# Fitting a helical minibinder to ribosomal protein uS17

The target is uS17, a protein of the small ribosomal subunit of Escherichia coli. The site consists mostly of loops, offering acidic side chains, exposed backbone and a partly hydrophobic tail.

Target sequence: TDKIRTLQGRVVSDKMEKSIVVAIERFVKHPIYGKFIKRTTKLHVHDENNECGIGDVVEIRECRPLSKTKSWTLVRVVEKAVL

Starting binder, 94 residues: SIERAIEAQRERVPYLMAAAERFRRIVESGSADDLEELAAKLELLMHNIRRRMRIIRRLMREVRSPELRRMLRMLMRRLRDAERYYRMARRMIQ

Structure prediction before any mutation:
């Protein structure tokens, strides 16, 4: 069985049931100065069982589009946020 | 599945209860270093508590099993207790 490609990120929004926004951070080289800078991509993710909360670290994978903005789904909660 | 959805709430509620107790102790002791930061954390805690209550109320409409309904009622009771502690803490800060 082929391994499904996944991403990790932190939940930054949980306003709607069964939906979360996950921030994925990566470091890219600055085009002028050559220093590494942080870029953040926010993805809309399906959370079928309402498992996630803001601040959680989660693993997600791409899936067929569930809506215009939601083509990712939750794989698991890696770490629950400690408030 | 609905069972998985219930289990997710059962796993999350203790984390919220522990946070509520921790903040209650900080407020009662007067040991907070930064009241603005504490207030922001309390608002986030309350957001999480209320979201869980909404989710559990929805599950109660779908669940028929007496045992699962008893569990959902118990979780709701715990969340209401945490909300009470939040309200007490908020008044003490303001």
């Amino acid at each position: 069985t082929d391994k499904i490609r996944t991403l990790q990120g932190r939940v930054v929004s949980d306003k709607m049931e069964k939906s979360i926004v996950v921030a994925i951070e990566r470091f890219v080289k600055h085009p002028i100065y050559g220093k590494f800078i942080k870029r953040t991509t926010k993805l809309h993710v399906h959370d079928e069982n309402n498992e996630c909360g803001i601040g959680d670290v989660v693993e997600i994978r791409e899936c067929r589009p569930l809506s215009k903005t939601k083509s990712w789904t939750l794989v698991r909660v890696v770490e629950k946020a400690v408030l | 599945s609905i069972e998985r959805a219930i289990e997710a709430q059962r796993e999350r509620v203790p984390y919220l209860m522990a946070a509520a107790e921790r903040f209650r102790r900080i407020v009662e002791s007067g040991s907070a270093d930064d009241l603005e930061e504490l207030a922001a954390k309390l608002e986030l805690l309350m957001h999480n508590i209320r979201r869980r209550m909404r989710i559990i109320r929805r599950l109660m409409r779908e669940v028929r099993s007496p045992e699962l309904r008893r569990m959902l009622r118990m979780l709701m009771r715990r969340l209401r207790d945490a909300e009470r502690y939040y309200r007490m803490a908020r008044r003490m800060i303001q």

All structures and outcomes here are computed, not measured: each verdict reflects how a structure prediction model rates that variant's interface. Every mutant is made from, and compared with, the best design so far, called the incumbent. Residues belong to the binder unless marked as the target's.

## The asparagine loop

What happens when Met46 goes to Glu and Arg52 to Ser, both on helix 2?

Prediction: The mutant scores level with the incumbent, which stays. Ser52 is too short for arginine's hydrogen bonds to the backbone of target Asn50 and Cys52, and Gln9 also releases that loop. New backbone bonds from Ser1 and Asn48 may compensate. Position 46 makes no lasting contact.

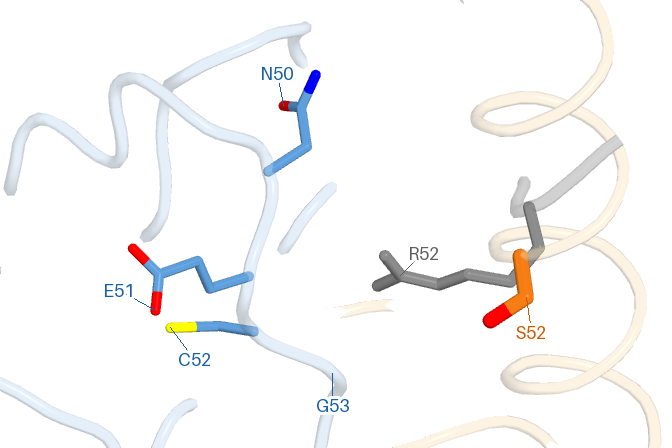
Arg52 to Ser beside target Asn50 and Cys52, with the old side chain gray, the new one orange and target residues blue. Only one of the repeated predictions is pictured each time, with dashes for its possible hydrogen bonds; the text goes by what most predictions agree on, which may be fewer bonds.

How do Arg4 to Asn and Glu11 to Asn fare on helix 1?

Prediction: They come out slightly ahead and are carried forward. Asn4 gives up a salt bridge to target Glu51 and only grazes target Asn49, while position 11 loses its faint touch on target Lys80. These losses do not explain the gain.

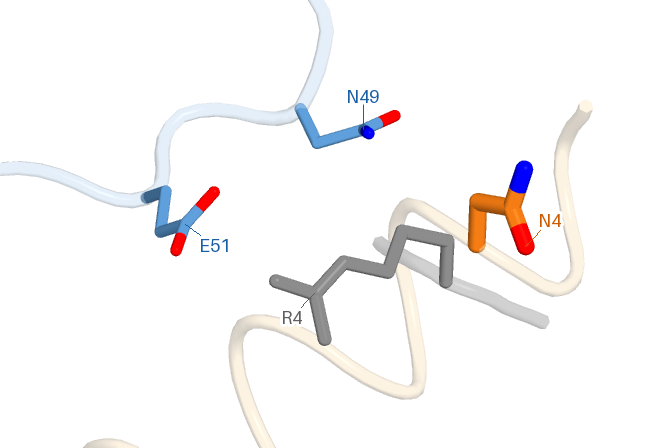
Arg4 to Asn near target Asn49 and Glu51.

What about Asn11 to Asp with Arg52 to Lys?

Prediction: The result is roughly a tie, so neither is kept. Asp11 pairs its negative charge with target Lys80, and Arg54 bridges to target Glu17. Lys52, with fewer hydrogen-bond donors than arginine, holds the backbone of target Asn50 but not target Cys52.

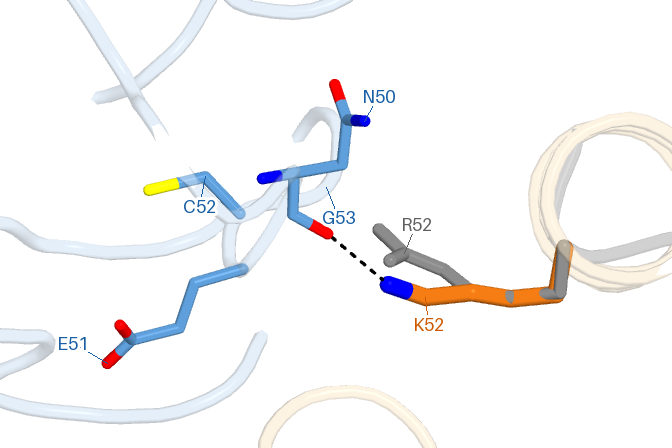
Arg52 to Lys beside target Asn50 and Cys52.

What follows from Asn4 to Arg and Gln9 to Arg on helix 1?

Prediction: This is a far poorer predicted binder and is discarded. Arg9 retains glutamine's backbone bonds to target Asn49 and Asn50 and presses against the latter, while Arg4 hardly engages. However, Ala8, Arg51 and Arg52 lose contacts along this loop, suggesting that the added bulk disturbs its fit.

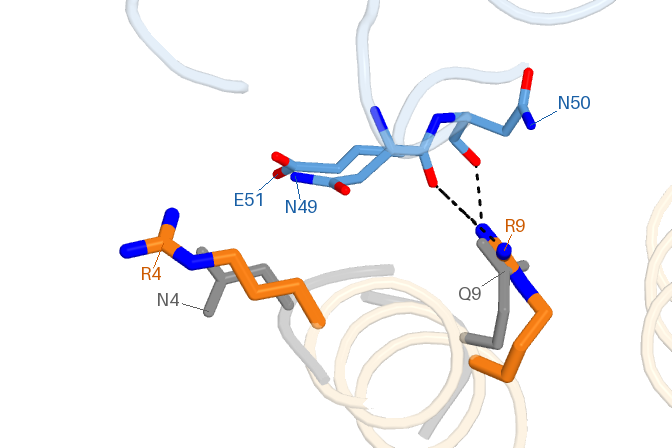
Gln9 to Arg and Asn4 to Arg near target Asn49, Asn50 and Glu51.

## From the loop to the tail

Where do Gln9 to Ser and, on helix 2, Leu44 to Ile leave the design?

Prediction: It performs about the same in silico, and the incumbent stands. Ser9 no longer reaches the target backbone, while Ile44 preserves hydrophobic contact with target Ile54 and Leu83. Around target Leu83, Lys41 and Leu45 gain contact as Ala19 and Arg22 lose it.

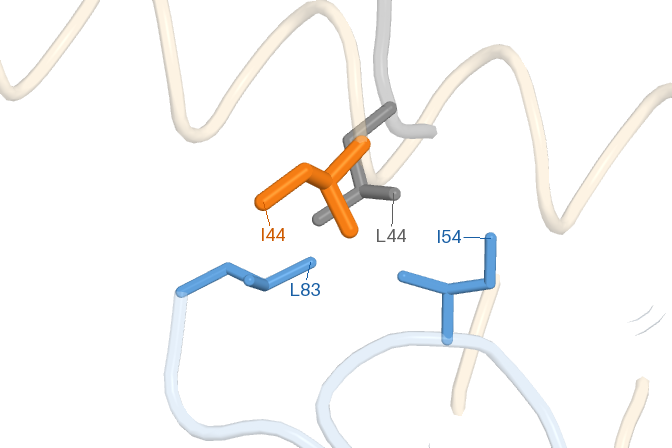
Leu44 to Ile beside target Ile54 and Leu83.

And Arg52 to Lys with Ser31 to Ala, in a binder loop?

Prediction: The pair scores on a par with the incumbent and is set aside. Position 31 stays off the interface. Lys52 again bonds only to target Asn50, a loss perhaps offset by Asn48 reaching the backbone of target Ile54.

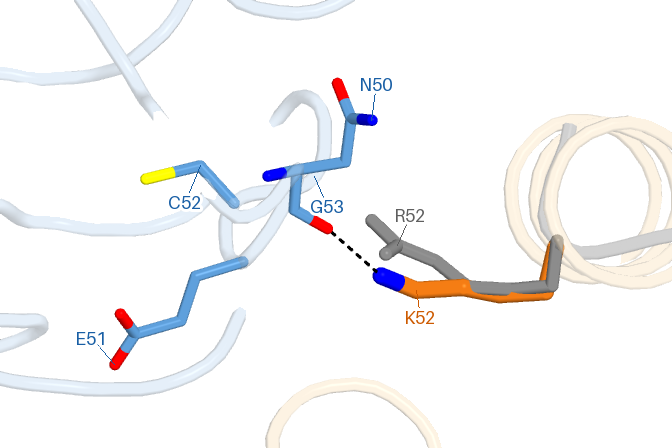
Arg52 to Lys along target Asn50 through Gly53.

What do Asn4 to Gln and, on helix 2, Leu45 to Trp do?

Prediction: The mutant underperforms in silico and is dropped. Gln4 still only skims target Asn49. The large Trp45 ring covers target Ala81, Val82 and Leu83, far more than leucine does, but Ala19 and Arg22 lose their hold on target Leu83. The ring may displace the tail.

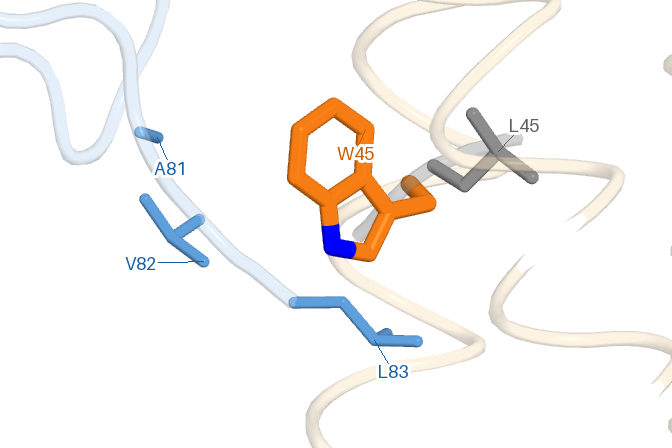
Leu45 to Trp against target Ala81, Val82 and Leu83.

## The middle of helix 2 and the acidic patch

How does helix 2 take Asn48 to His and Ile56 to Val?

Prediction: This is a better predicted binder and becomes the incumbent. Where asparagine only brushes the target, His48 rests against target Gly53 and hydrogen-bonds to the backbone of target Ile54. Glycine leaves room for a flat, polar ring. Position 56 has no stable contact, so His48 is the likelier cause, though neither mutation is tested alone.

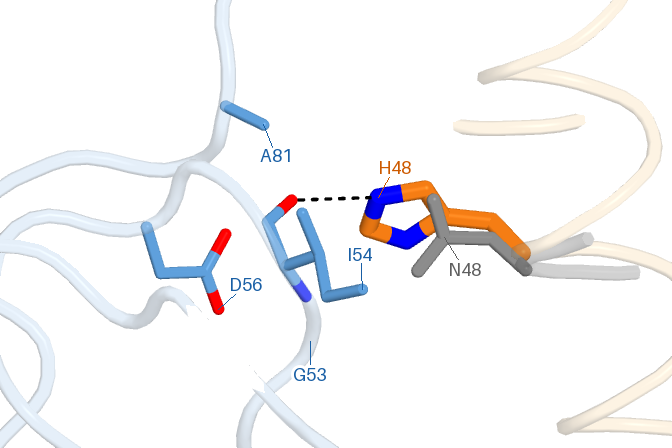
Asn48 to His beside target Gly53 and Ile54.

What comes of Tyr15 to Asp on helix 1 and Arg51 to Tyr on helix 2?

Prediction: They finish about even with the incumbent, which remains. Asp15 trades tyrosine's packing and backbone bond along the tail for a salt bridge to target Lys80. Tyr51 forfeits the salt bridge to target Asp14 but still lies against it and bonds to target Asn50. The exchanges may cancel.

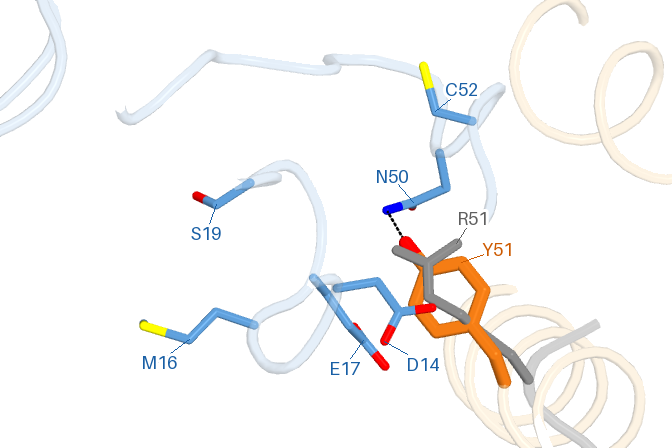
Arg51 to Tyr among target Asp14, Asn50 and Cys52.

What if Arg52 goes to Lys and nearby Ile55 to Arg?

Prediction: The mutant comes out behind and is not kept. Arg55 adds a salt bridge to target Glu17 and a hydrogen bond to target Asn50, yet positions 51 and 52 both release the backbone of target Cys52. That loss also occurs in an earlier tie, so it cannot be the whole explanation.

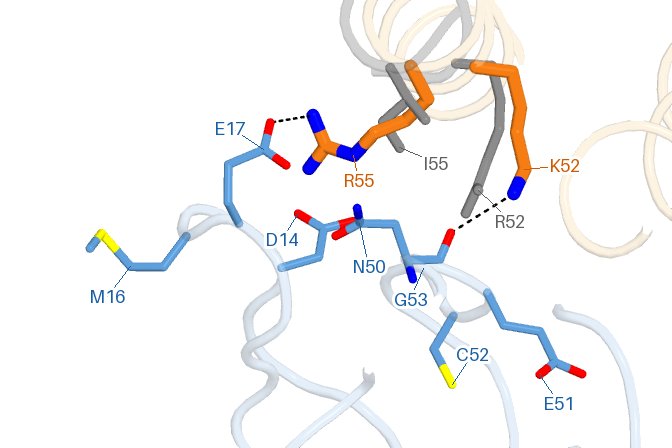
Ile55 to Arg and Arg52 to Lys near target Glu17, Asn50 and Cys52.

How do Tyr15 to Ser and Leu44 to Val compare?

Prediction: They score below the incumbent and are dropped. Ser15 loses tyrosine's contacts with target Lys80, Ala81 and Leu83. Val44 leaves target Ile54 and scarcely reaches target Leu83. Shrinking both side chains probably leaves too little to cradle the tail.

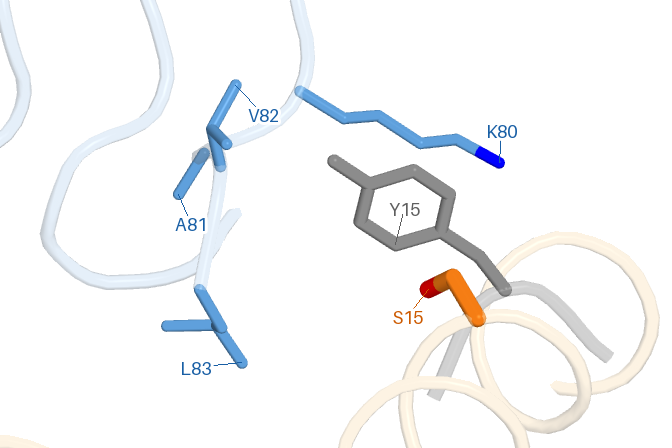
Tyr15 to Ser beside target Lys80 through Leu83.

What about Arg51 to Lys with Ala82 to Val on helix 3?

Prediction: This is a poorer predicted binder, so the incumbent holds. Lys51 keeps the salt bridge to target Asp14 and the bond to target Cys52, but misses the former's backbone. Binder position 82 has no persistent contact. The missing bond may matter, though the cause is not isolated.

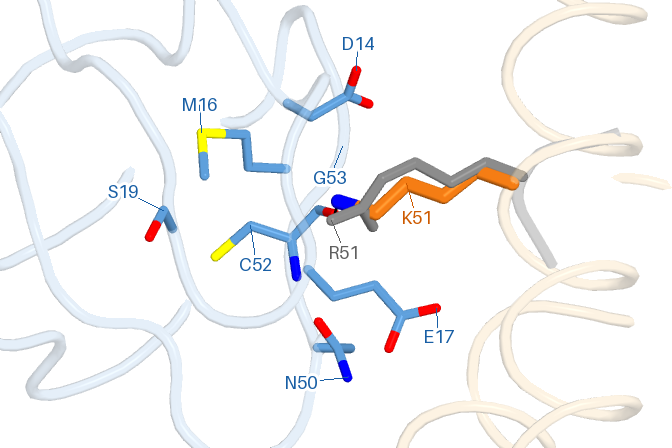
Arg51 to Lys near target Asp14 and Cys52.

Where do Asn4 to Arg and His48 to Gly lead?

Prediction: The mutant slightly underperforms and is set aside. Arg4 remains marginal, Gly48 abandons target Gly53 and Ile54, and neighboring His47 loses packing too. This fits a useful role for His48, although Arg4 could share responsibility.

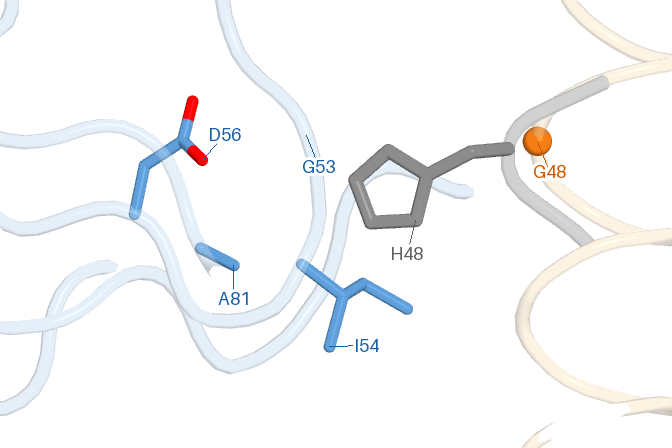
His48 to Gly beside target Gly53 and Ile54.

## Around the tail and the loop backbone

What is the effect of Phe23 to Asn on helix 1 and Tyr85 to Asn on helix 3?

Prediction: The mutant scores slightly above the incumbent and replaces it. Asn23 largely withdraws from target Leu83, which now meets His48, while position 85 stays clear of the target. Removing the phenyl ring may let the tail settle differently.

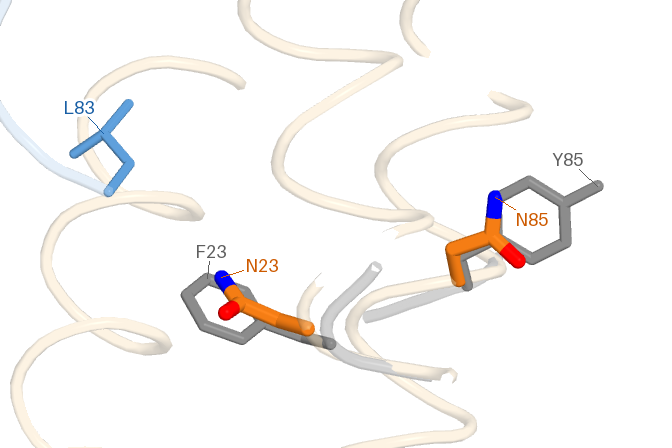
Phe23 to Asn and Tyr85 to Asn, shown with target Leu83.

How do Arg52 to Asn and, on helix 3, Arg90 to Met fare?

Prediction: Little changes in silico, and neither is adopted. Position 90 is outside the interface. As with serine, Asn52 loses the bonds to the target loop, and Gln9 lets go as well. Those bonds appear dispensable here.

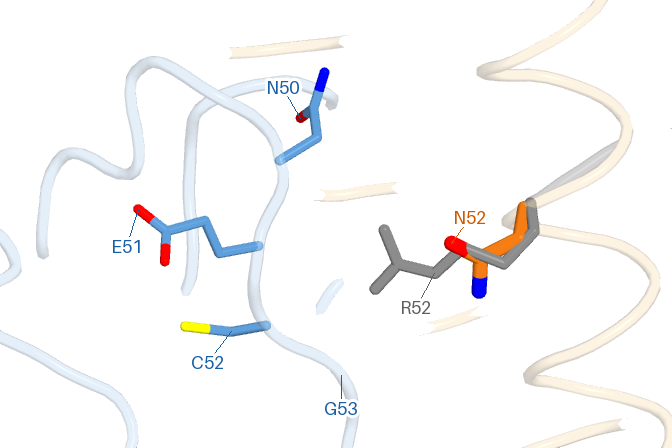
Arg52 to Asn near target Asn50 and Cys52.

What happens with Asn23 to Leu and Arg51 to Lys?

Prediction: They roughly match the incumbent, which stays. Leu23 restores packing against target Leu83 as His48 loses it, and Lys51 again misses the backbone of target Asp14. Either leucine offsets a cost or lysine costs little in this setting.

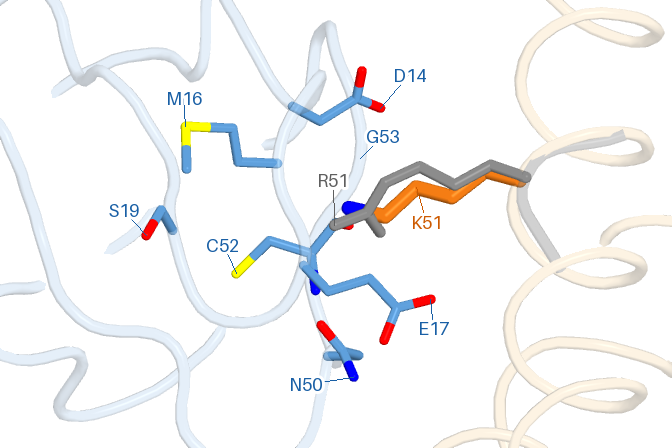
Arg51 to Lys among target Asp14, Met16 and Cys52.

What do Ala5 to Leu and Arg22 to Ser bring to helix 1?

Prediction: The mutant scores about level and is not carried forward. The larger Leu5 leans on target Asn49, while Ser22 loses arginine's bond to the backbone of target Leu83. Lys41 picks up target Val82, so gains and losses may balance.

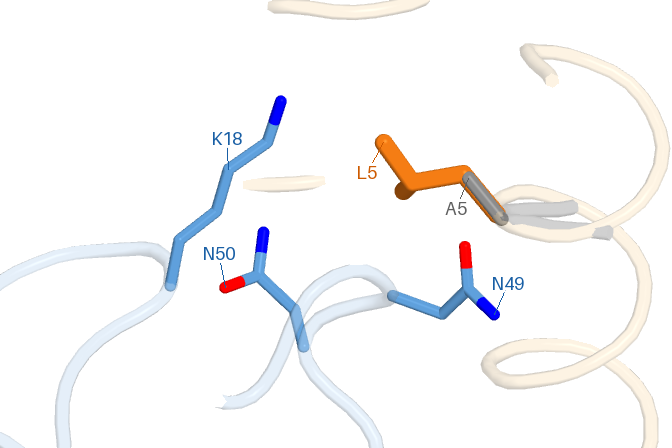
Ala5 to Leu near target Lys18, Asn49 and Asn50.

## What uS17 wants from a binder

The best design carries Arg4 to Asn, Glu11 to Asn, Phe23 to Asn, Asn48 to His, Ile56 to Val and Tyr85 to Asn. It is a far better predicted binder than the start, with a confidently modelled interface.

Final sequence: SIENAIEAQRNRVPYLMAAAERNRRIVESGSADDLEELAAKLELLMHHIRRRMRIVRRLMREVRSPELRRMLRMLMRRLRDAERNYRMARRMIQ

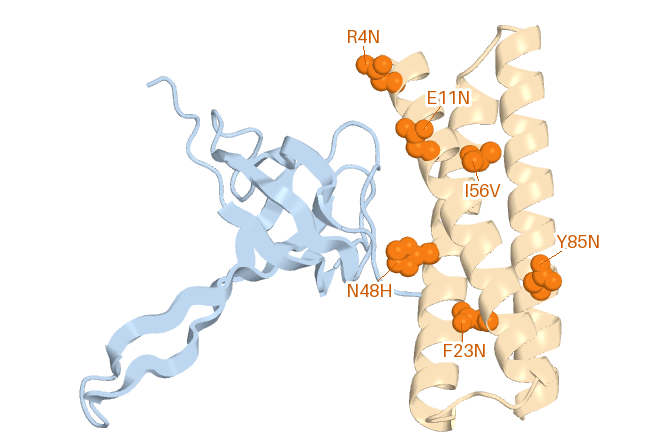
The final complex, with the target pale blue, the binder pale orange and side chains that differ from the start as orange spheres.

Because the mutations come in pairs, lessons about single positions are inferences. At the center, the predictions favor histidine at 48, covering target Gly53 and bonding to the backbone of target Ile54. They also favor substantial side chains around the tail, such as Tyr15 with leucine or isoleucine at 44, though Asp15 is tolerated in one pairing.

In the modelled interface, Arg12, Arg51 and Arg58 meet target Asp56, Asp14 and Glu17 respectively, with His47 also bonding to target Asp14. Of these positions only 51 is varied, and no replacement comes out ahead. Gln9 and Arg52 hold the asparagine loop, but smaller polar residues serve about as well, and the predictions lean toward asparagine at 4.

The predictions favor avoiding arginines at 4 and 9 together, shrinking 15 and 44 together, and the pairings that bring in Trp45, Arg55, or Lys51 with Val82. Extra contacts from a bigger side chain are no guarantee of better predicted binding, especially when its neighbors lose theirs.